# Redesigning a minibinder against a PaaI family thioesterase

The target is a PaaI family thioesterase from Cytobacillus gottheilii, possibly a single domain of the protein. Its site consists mainly of β-strands bearing both hydrophobic and charged side chains, along with a short loop and a little of one helix.

Target sequence: MMEPYIQLNANKKIPVPPIAKLIGFFPTEIKSGETTFELETKEVHFNPMGTVHGGVLSDLADAAMGLAYSTLLKENETFTTIELKINFLKPIWLTTLKAHAKVIKKGKTIGYIDCSIYDGDGAIVAMASSTCMTLTGENAKNRKLENNT

The binder has 92 residues and meets the site with its first and third helices.

Starting binder sequence: GGDNEELRRELEEIDDQIDDLYDDFFGSGNLSDEEVDEAEEEAEELLERVEDIEDSEEIRREREVAFHLVDVFLRHVRREKAQRRAARRRRQ

Predicted structure:
């Protein structure tokens, strides 16, 4: 049974993003300021050397951190990521990855989010962080107009 | 005790000022060269304040996050200054 939406909190949900379907990751837990995503790795995720591509890990971490940040936004708010950093700690083959994202700090405008990625044995394979900026009012409206053009 | 409460209050003040820096800098589309210089100076003062907070296991993560956010801001403002310098040179 396919879920067409992700429930962010009691009053808000968003459509499943196309990138999640393309790569194959999905949220398994959503709490205020915290998310867990899972990805079952497959050969289509591999680089030519036969391990999971760093770009796949980066997308997984970014999705988890972005959704975690989104759970703390008001109805008239959106966000943009201004920095994403990831450290690749272990090569990855076929496994189930878990990405745990937690908002560490959120002010009115700027926030900082951590994410750790674990393999099926519970070993940490990557660590990421991001800096997100909350957009409201005019800035949120202008962001939408740019995407439409 | 009292020392920990004072350190947490100082971090809260720094966190508020960091937030204001980002809001002021990125919320305006037309900062003057002087305003960009002022933003850089304010960020450098905040970085010094963060560095002056005594490192302890209890507050280490919060201090690290504050340092990172100021560092990210400084990289952005310095890039802006370099771009403006390059634009002035092209006009000469």
């Amino acid at each position: 049974m396919m879920e067409p939406y992700i429930q962010l909190n009691a009053n808000k949900k968003i459509p499943v993003p196309p990138i999640a379907k393309l790569i194959g990751f999905f949220p398994t837990e959503i709490k205020s300021g915290e998310t867990t995503f899972e990805l079952e790795t497959k050969e289509v995720h591999f680089n030519p050397m036969g391990t999971v591509h760093g770009g796949v890990l980066s997308d997984l971490a970014d999705a988890a951190m972005g959704l975690a940040y989104s759970t703390l936004l008001k109805e008239n708010e959106t966000f943009t990521t201004i920095e994403l950093k990831i450290n690749f700690l272990k090569p990855i083959w076929l496994t189930t990855l878990k990405a745990h994202a937690k908002v560490i700090k959120k002010g009115k405008t700027i926030g900082y989010i951590d994410c750790s990625i674990y393999d099926g044995d519970g070993a940490i394979v990557a660590m990421a962080s991001s800096t997100c900026m909350t957009l409201t009012g005019e800035n949120a409206k202008n962001r939408k107009l740019e995407n439409n053009t | 005790g009292g020392d920990n409460e004072e350190l947490r209050r100082e971090l809260e003040e720094i966190d508020d000022q960091i937030d204001d820096l980002y809001d002021d800098f990125f919320g305006s589309g037309n900062l003057s060269d002087e305003e960009v210089d002022e933003a850089e100076e304010e960020a450098e003062e905040l970085l010094e304040r963060v560095e002056d907070i005594e490192d302890s296991e209890e507050i280490r993560r919060e201090r690290e996050v504050a340092f990172h956010l100021v560092d990210v801001f400084l990289r952005h403002v310095r890039r802006e200054k370099a771009q403006r310098r390059a634009a002035r040179r092209r006009r000469q």

Every structure and binding outcome here comes from computation, with no experimental measurement behind it. Each variant makes one or more substitutions in the best design so far and is compared with that design.

## Leu69→Tyr

Binder Leu69, on the third helix, rests against target Lys105, Ile110, Tyr112 and Thr131. What happens when it becomes tyrosine?

Predicted affinity falls sharply, and leucine stays. Tyr69 loses target Lys105 but reaches Gly111 and hydrogen-bonds to the Tyr112 backbone. These contacts do not explain so large a drop, though the bulky ring may fit poorly.

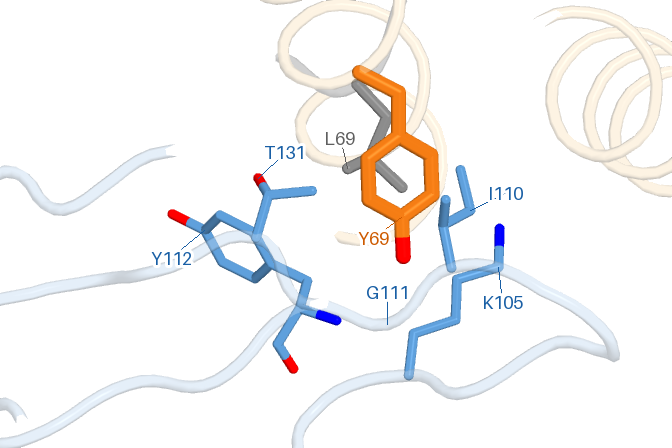
Leu69→Tyr, with the old side chain gray, the new one orange, and target residues including Ile110 and Tyr112 blue. In every panel, a dashed line is a polar contact in that particular model; a bond that most other predictions lack is treated as absent in the text.

## Tyr22→Phe

On the first helix, binder Tyr22 touches target Ile82 and Ile110. How does phenylalanine, which lacks the hydroxyl, compare?

The substitution is predicted to be harmless but brings no gain, so it is not kept. Phe22 touches both isoleucines, suggesting that the hydroxyl contributes little.

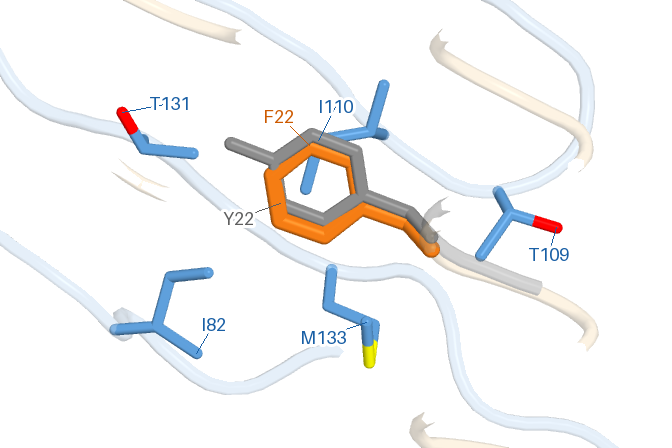
Tyr22→Phe beside target Ile82 and Ile110.

## Tyr22→Met

What if flexible methionine replaces the same ring against target Ile82 and Ile110?

This is predicted to diminish binding and is dropped. Met22 retains only target Ile110, while binder Val65 loses target Lys105 and binder Leu69 loses both Lys105 and Ile110. Methionine may unsettle the neighboring packing.

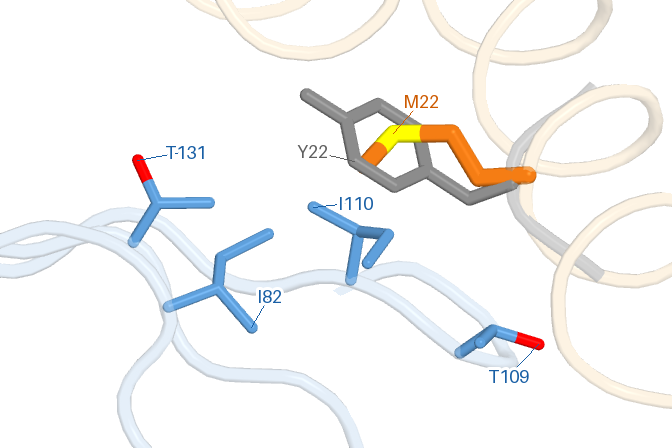
Tyr22→Met with target Ile82, Ile110 and Thr131.

## Leu69→Thr

How does the smaller, polar threonine fare where binder Leu69 meets target Lys105, Ile110, Tyr112 and Thr131?

It is predicted to be harmful, so the starting design remains. Thr69 hydrogen-bonds to target Lys105 but gives up leucine's packing. A polar contact is probably poor compensation for leaving this largely hydrophobic patch uncovered.

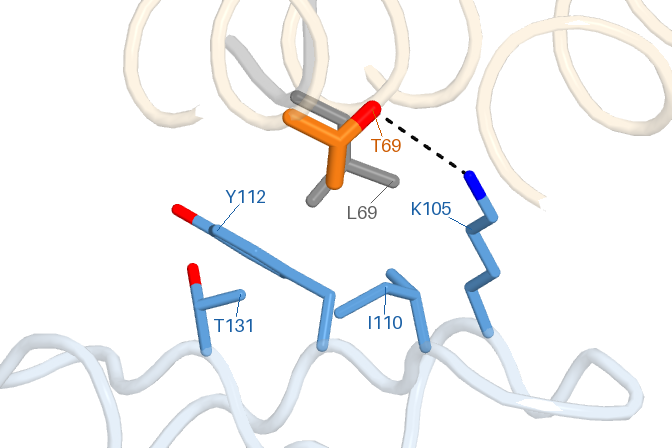
Leu69→Thr among target Lys105, Ile110, Tyr112 and Thr131.

## Tyr22→Ala

What follows from trimming binder Tyr22, which lies against target Ile82 and Ile110, to alanine?

Predicted affinity rises, and Ala22 is carried forward. It touches only target Ile110, which binder Ile18 now reaches too. Binder Asp15 and Asp23 gain salt bridges to target Lys105 and Lys108 respectively, although the third helix loses some packing. A very small side chain may let the first helix settle in a way that methionine and the rings do not.

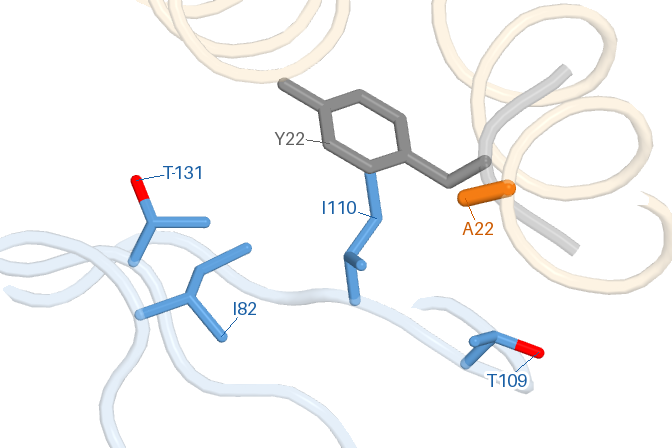
Tyr22→Ala near target Ile82, Thr109 and Ile110.

## Asp23→Glu, Gly27→Lys, Leu69→Asp and Gln83→Leu

Binder Asp23 engages target Lys108 and Thr109, binder Gly27 grazes target Asn139, and binder Leu69 touches target Ile110, while binder Gln83 has no lasting contact. What if they become glutamate, lysine, aspartate and leucine?

The combination is predicted to be severely damaging and is discarded. No reliable bound arrangement emerges. Burying a charge at binder position 69 is a plausible cause, but this variant cannot isolate it.

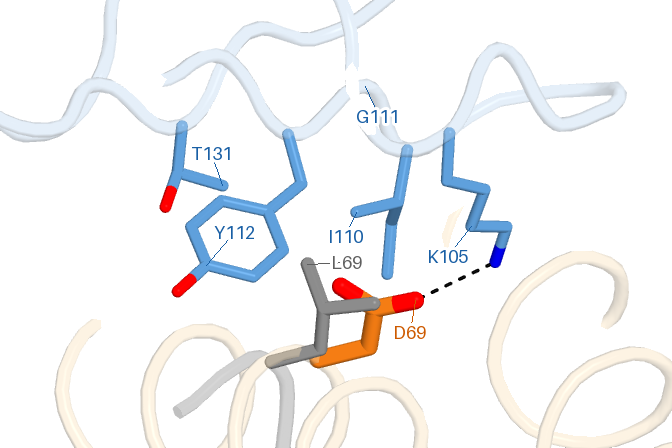
Leu69→Asp with target Lys105, Ile110 and Tyr112.

## Asp19→Val, Val65→Arg, Arg75→His and Arg79→Met

Binder Asp19 hydrogen-bonds to the backbone of target Lys108, Thr109 and Ile110, and binder Val65 leans on target Tyr112. Binder Arg75 only brushes target Glu83, and binder Arg79 has no steady partner. How do valine, arginine, histidine and methionine do in their places?

Together they are predicted to diminish binding greatly, and none is kept. The binder shifts: Val19 touches target Lys105 and Gly107, binder Arg65 touches target Ile104 and Tyr112, and the other two make no stable contact. Valine's side chain cannot reproduce aspartate's hydrogen bonds, which may account for part of the loss.

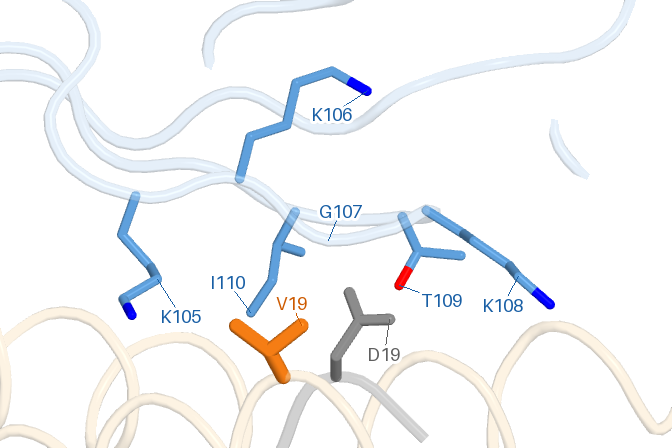
Asp19→Val along the target stretch from Lys105 to Ile110.

## Glu12→Asp

Binder Glu12 only just reaches target Lys105. Does shortening it to aspartate matter?

Predicted affinity is essentially unchanged, and glutamate stays. Asp12 forms a salt bridge with that lysine, perhaps adding little because binder Asp15 already pairs with it.

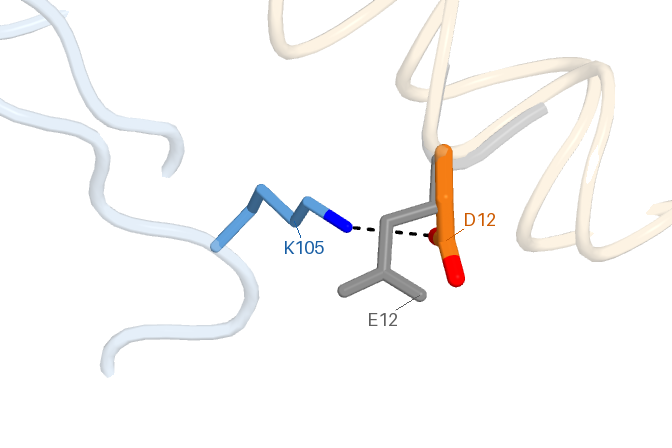
Glu12→Asp next to target Lys105.

## Arg61→Ile

On the third helix, binder Arg61 forms a salt bridge with target Asp114. What does isoleucine do here?

The substitution is predicted to be damaging and is set aside. Ile61 merely skims target Ile104, while binder Val65 regains target Lys105. That modest packing apparently fails to repay the loss of a polar partner for target Asp114.

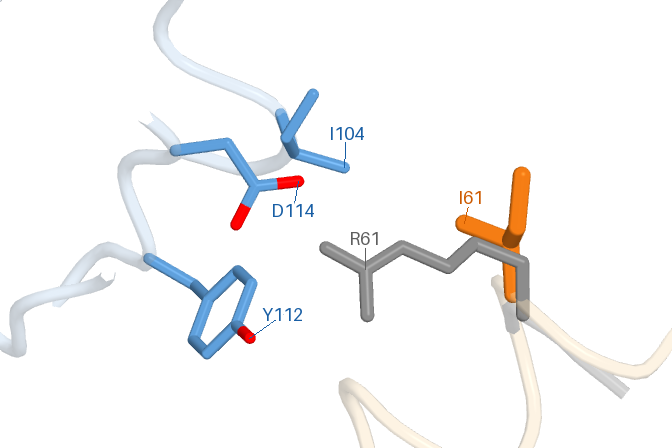
Arg61→Ile with target Ile104, Tyr112 and Asp114.

## Asp23→Asn

Binder Asp23 has a salt bridge to target Lys108 and a hydrogen bond to target Thr109. What if asparagine removes its charge?

The change is predicted to be tolerated, without benefit, and is not adopted. Asn23 keeps the hydrogen bond and still lies against the lysine, so the salt bridge seems dispensable.

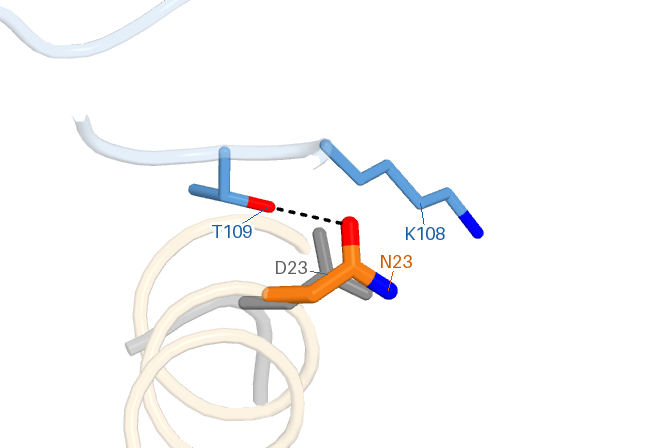
Asp23→Asn beside target Lys108 and Thr109.

## Asp19→Trp, Gly27→Thr, Arg61→Tyr and Val65→Ile

Binder Asp19 grips the target loop, and binder Gly27 grazes target Asn139. Binder Arg61 and Val65 meet target Asp114 and Tyr112 respectively. What comes of substituting tryptophan, threonine, tyrosine and isoleucine?

This set is predicted to be very harmful and is discarded. The binder can no longer be placed with confidence. Tryptophan may be too large for aspartate's niche at the loop, though the other substitutions could share responsibility.

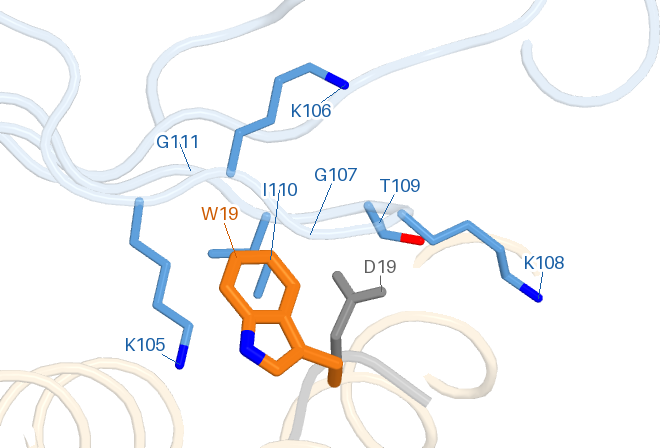
Asp19→Trp with target Gly107, Lys108, Thr109 and Ile110.

## Arg79→Ala

Binder Arg79, on the third helix, has no consistent contact with the target. Does alanine change anything?

It is predicted to boost binding, and Ala79 joins Ala22 in the best design so far. It has no steady contact either, but binder Phe26 now meets target Ile82 and binder Val65 meets target Lys105. The effect seems indirect, and the contacts do not reveal its cause.

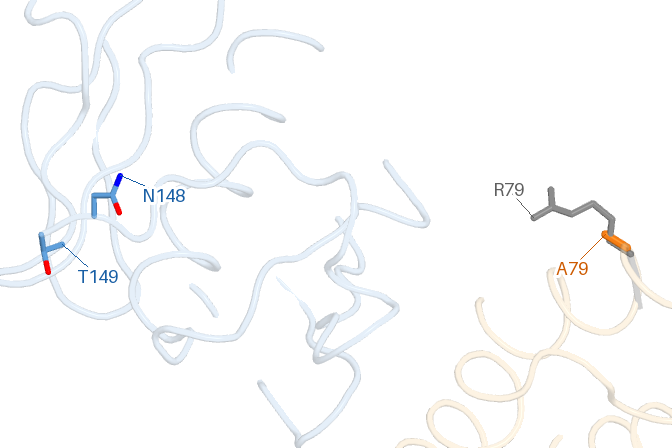
Arg79→Ala shown with target Asn148 and Thr149.

## His68→Asn

Binder His68 hydrogen-bonds to target Glu83 and Thr131 and rests on target Tyr112. How does asparagine compare?

Predicted affinity holds about level, so histidine stays. Asn68 still rests on target Tyr112 and hydrogen-bonds to it and to target Lys85, while some binder contacts with target Ile82 and Thr109 disappear. One polar network seems able to stand in for another.

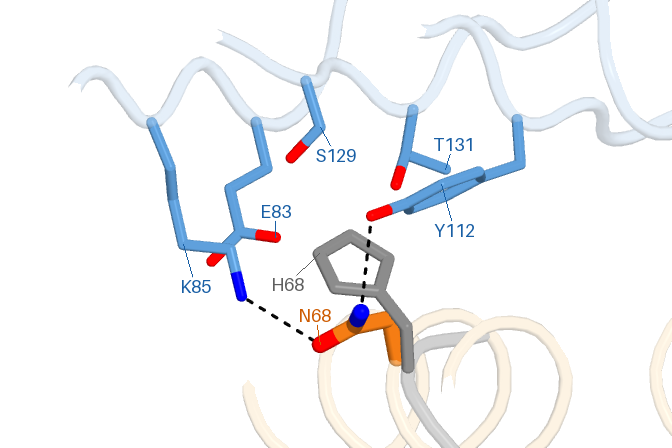
His68→Asn among target Glu83, Lys85, Tyr112 and Thr131.

## Leu69→Tyr alongside Ala22 and Ala79

With both alanines in place, binder Leu69 touches only target Ile110. How does tyrosine fare in this setting?

It is again predicted to be highly damaging, and leucine is retained. This time no dependable complex forms in the model. The matching outcomes suggest that the position cannot accommodate a large, polar-tipped ring.

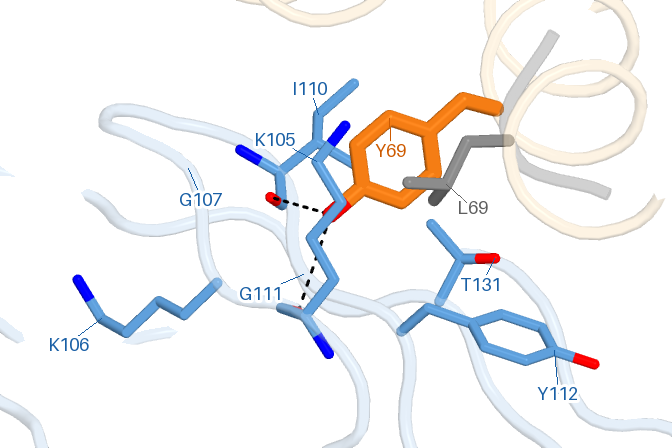
Leu69→Tyr with target Lys105, Ile110, Gly111 and Tyr112.

## Ile18→Val, Asp23→Gly, Gly27→Phe and Arg61→Gln

Binder Ile18 touches target Ile110, binder Asp23 engages target Lys108 and Thr109, binder Gly27 now has no steady contact, and binder Arg61 pairs with target Asp114. What if they become valine, glycine, phenylalanine and glutamine?

The combination is predicted to be advantageous, and all four are kept. Binder Phe27 lies against target Met133, Leu135 and Asn139, and binder Gln61 against target Ile104. Binder Val18 and Gly23 only graze target Ile110 and Thr109 respectively. Binder Asp19 adds a backbone hydrogen bond to target Thr109, and binder Leu69 regains target Tyr112. The new hydrophobic packing may outweigh the lost salt bridges, but no single substitution can be credited.

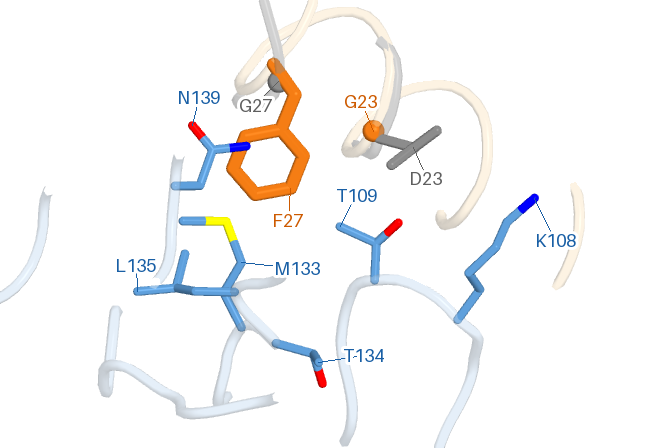
Gly27→Phe and Asp23→Gly with target Lys108, Thr109, Met133, Leu135 and Asn139.

## The final design

The last variant is the best overall, with predicted binding far better than at the start. It carries Ile18→Val, Tyr22→Ala, Asp23→Gly, Gly27→Phe, Arg61→Gln and Arg79→Ala.

Final binder sequence: GGDNEELRRELEEIDDQVDDLAGDFFFSGNLSDEEVDEAEEEAEELLERVEDIEDSEEIRQEREVAFHLVDVFLRHVRAEKAQRRAARRRRQ

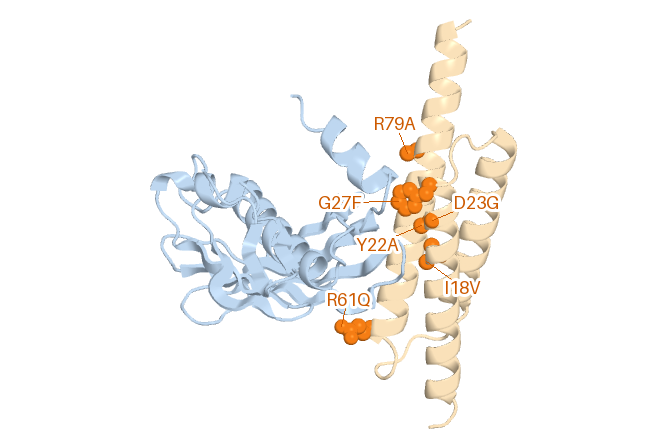
The final complex, with the target pale blue, the binder pale orange and the substituted side chains as orange spheres.

## What does this target want from a binder?

On the binder's first helix, the predictions favor keeping Asp19 to hydrogen-bond with the target backbone from Lys108 to Ile110, although it is only ever replaced alongside other residues. Binder Asp15 supplies a negative charge for target Lys105. Position 22 does best with a small alanine against target Ile110, and binder Phe26 and Phe27 cover the hydrophobic surface around target Met133 and Leu135.

On the third helix, the predictions favor a medium-sized aliphatic leucine at 69, against target Ile110 and Tyr112, flanked by binder Val65 and Val72. Position 68 accepts either histidine or asparagine as a hydrogen-bonding partner, and binder His76 bonds to the backbone of target Ile82. Alanine is preferred to arginine at 79, despite having no steady contact.

The predictions argue against tyrosine or threonine at binder position 69, methionine at 22 and isoleucine at 61. Less certainly, they disfavor aspartate at 69 and hydrophobic residues at 19. Salt bridges alone are an unreliable guide, since adding one at 12 or removing one at 23 leaves predicted affinity about the same.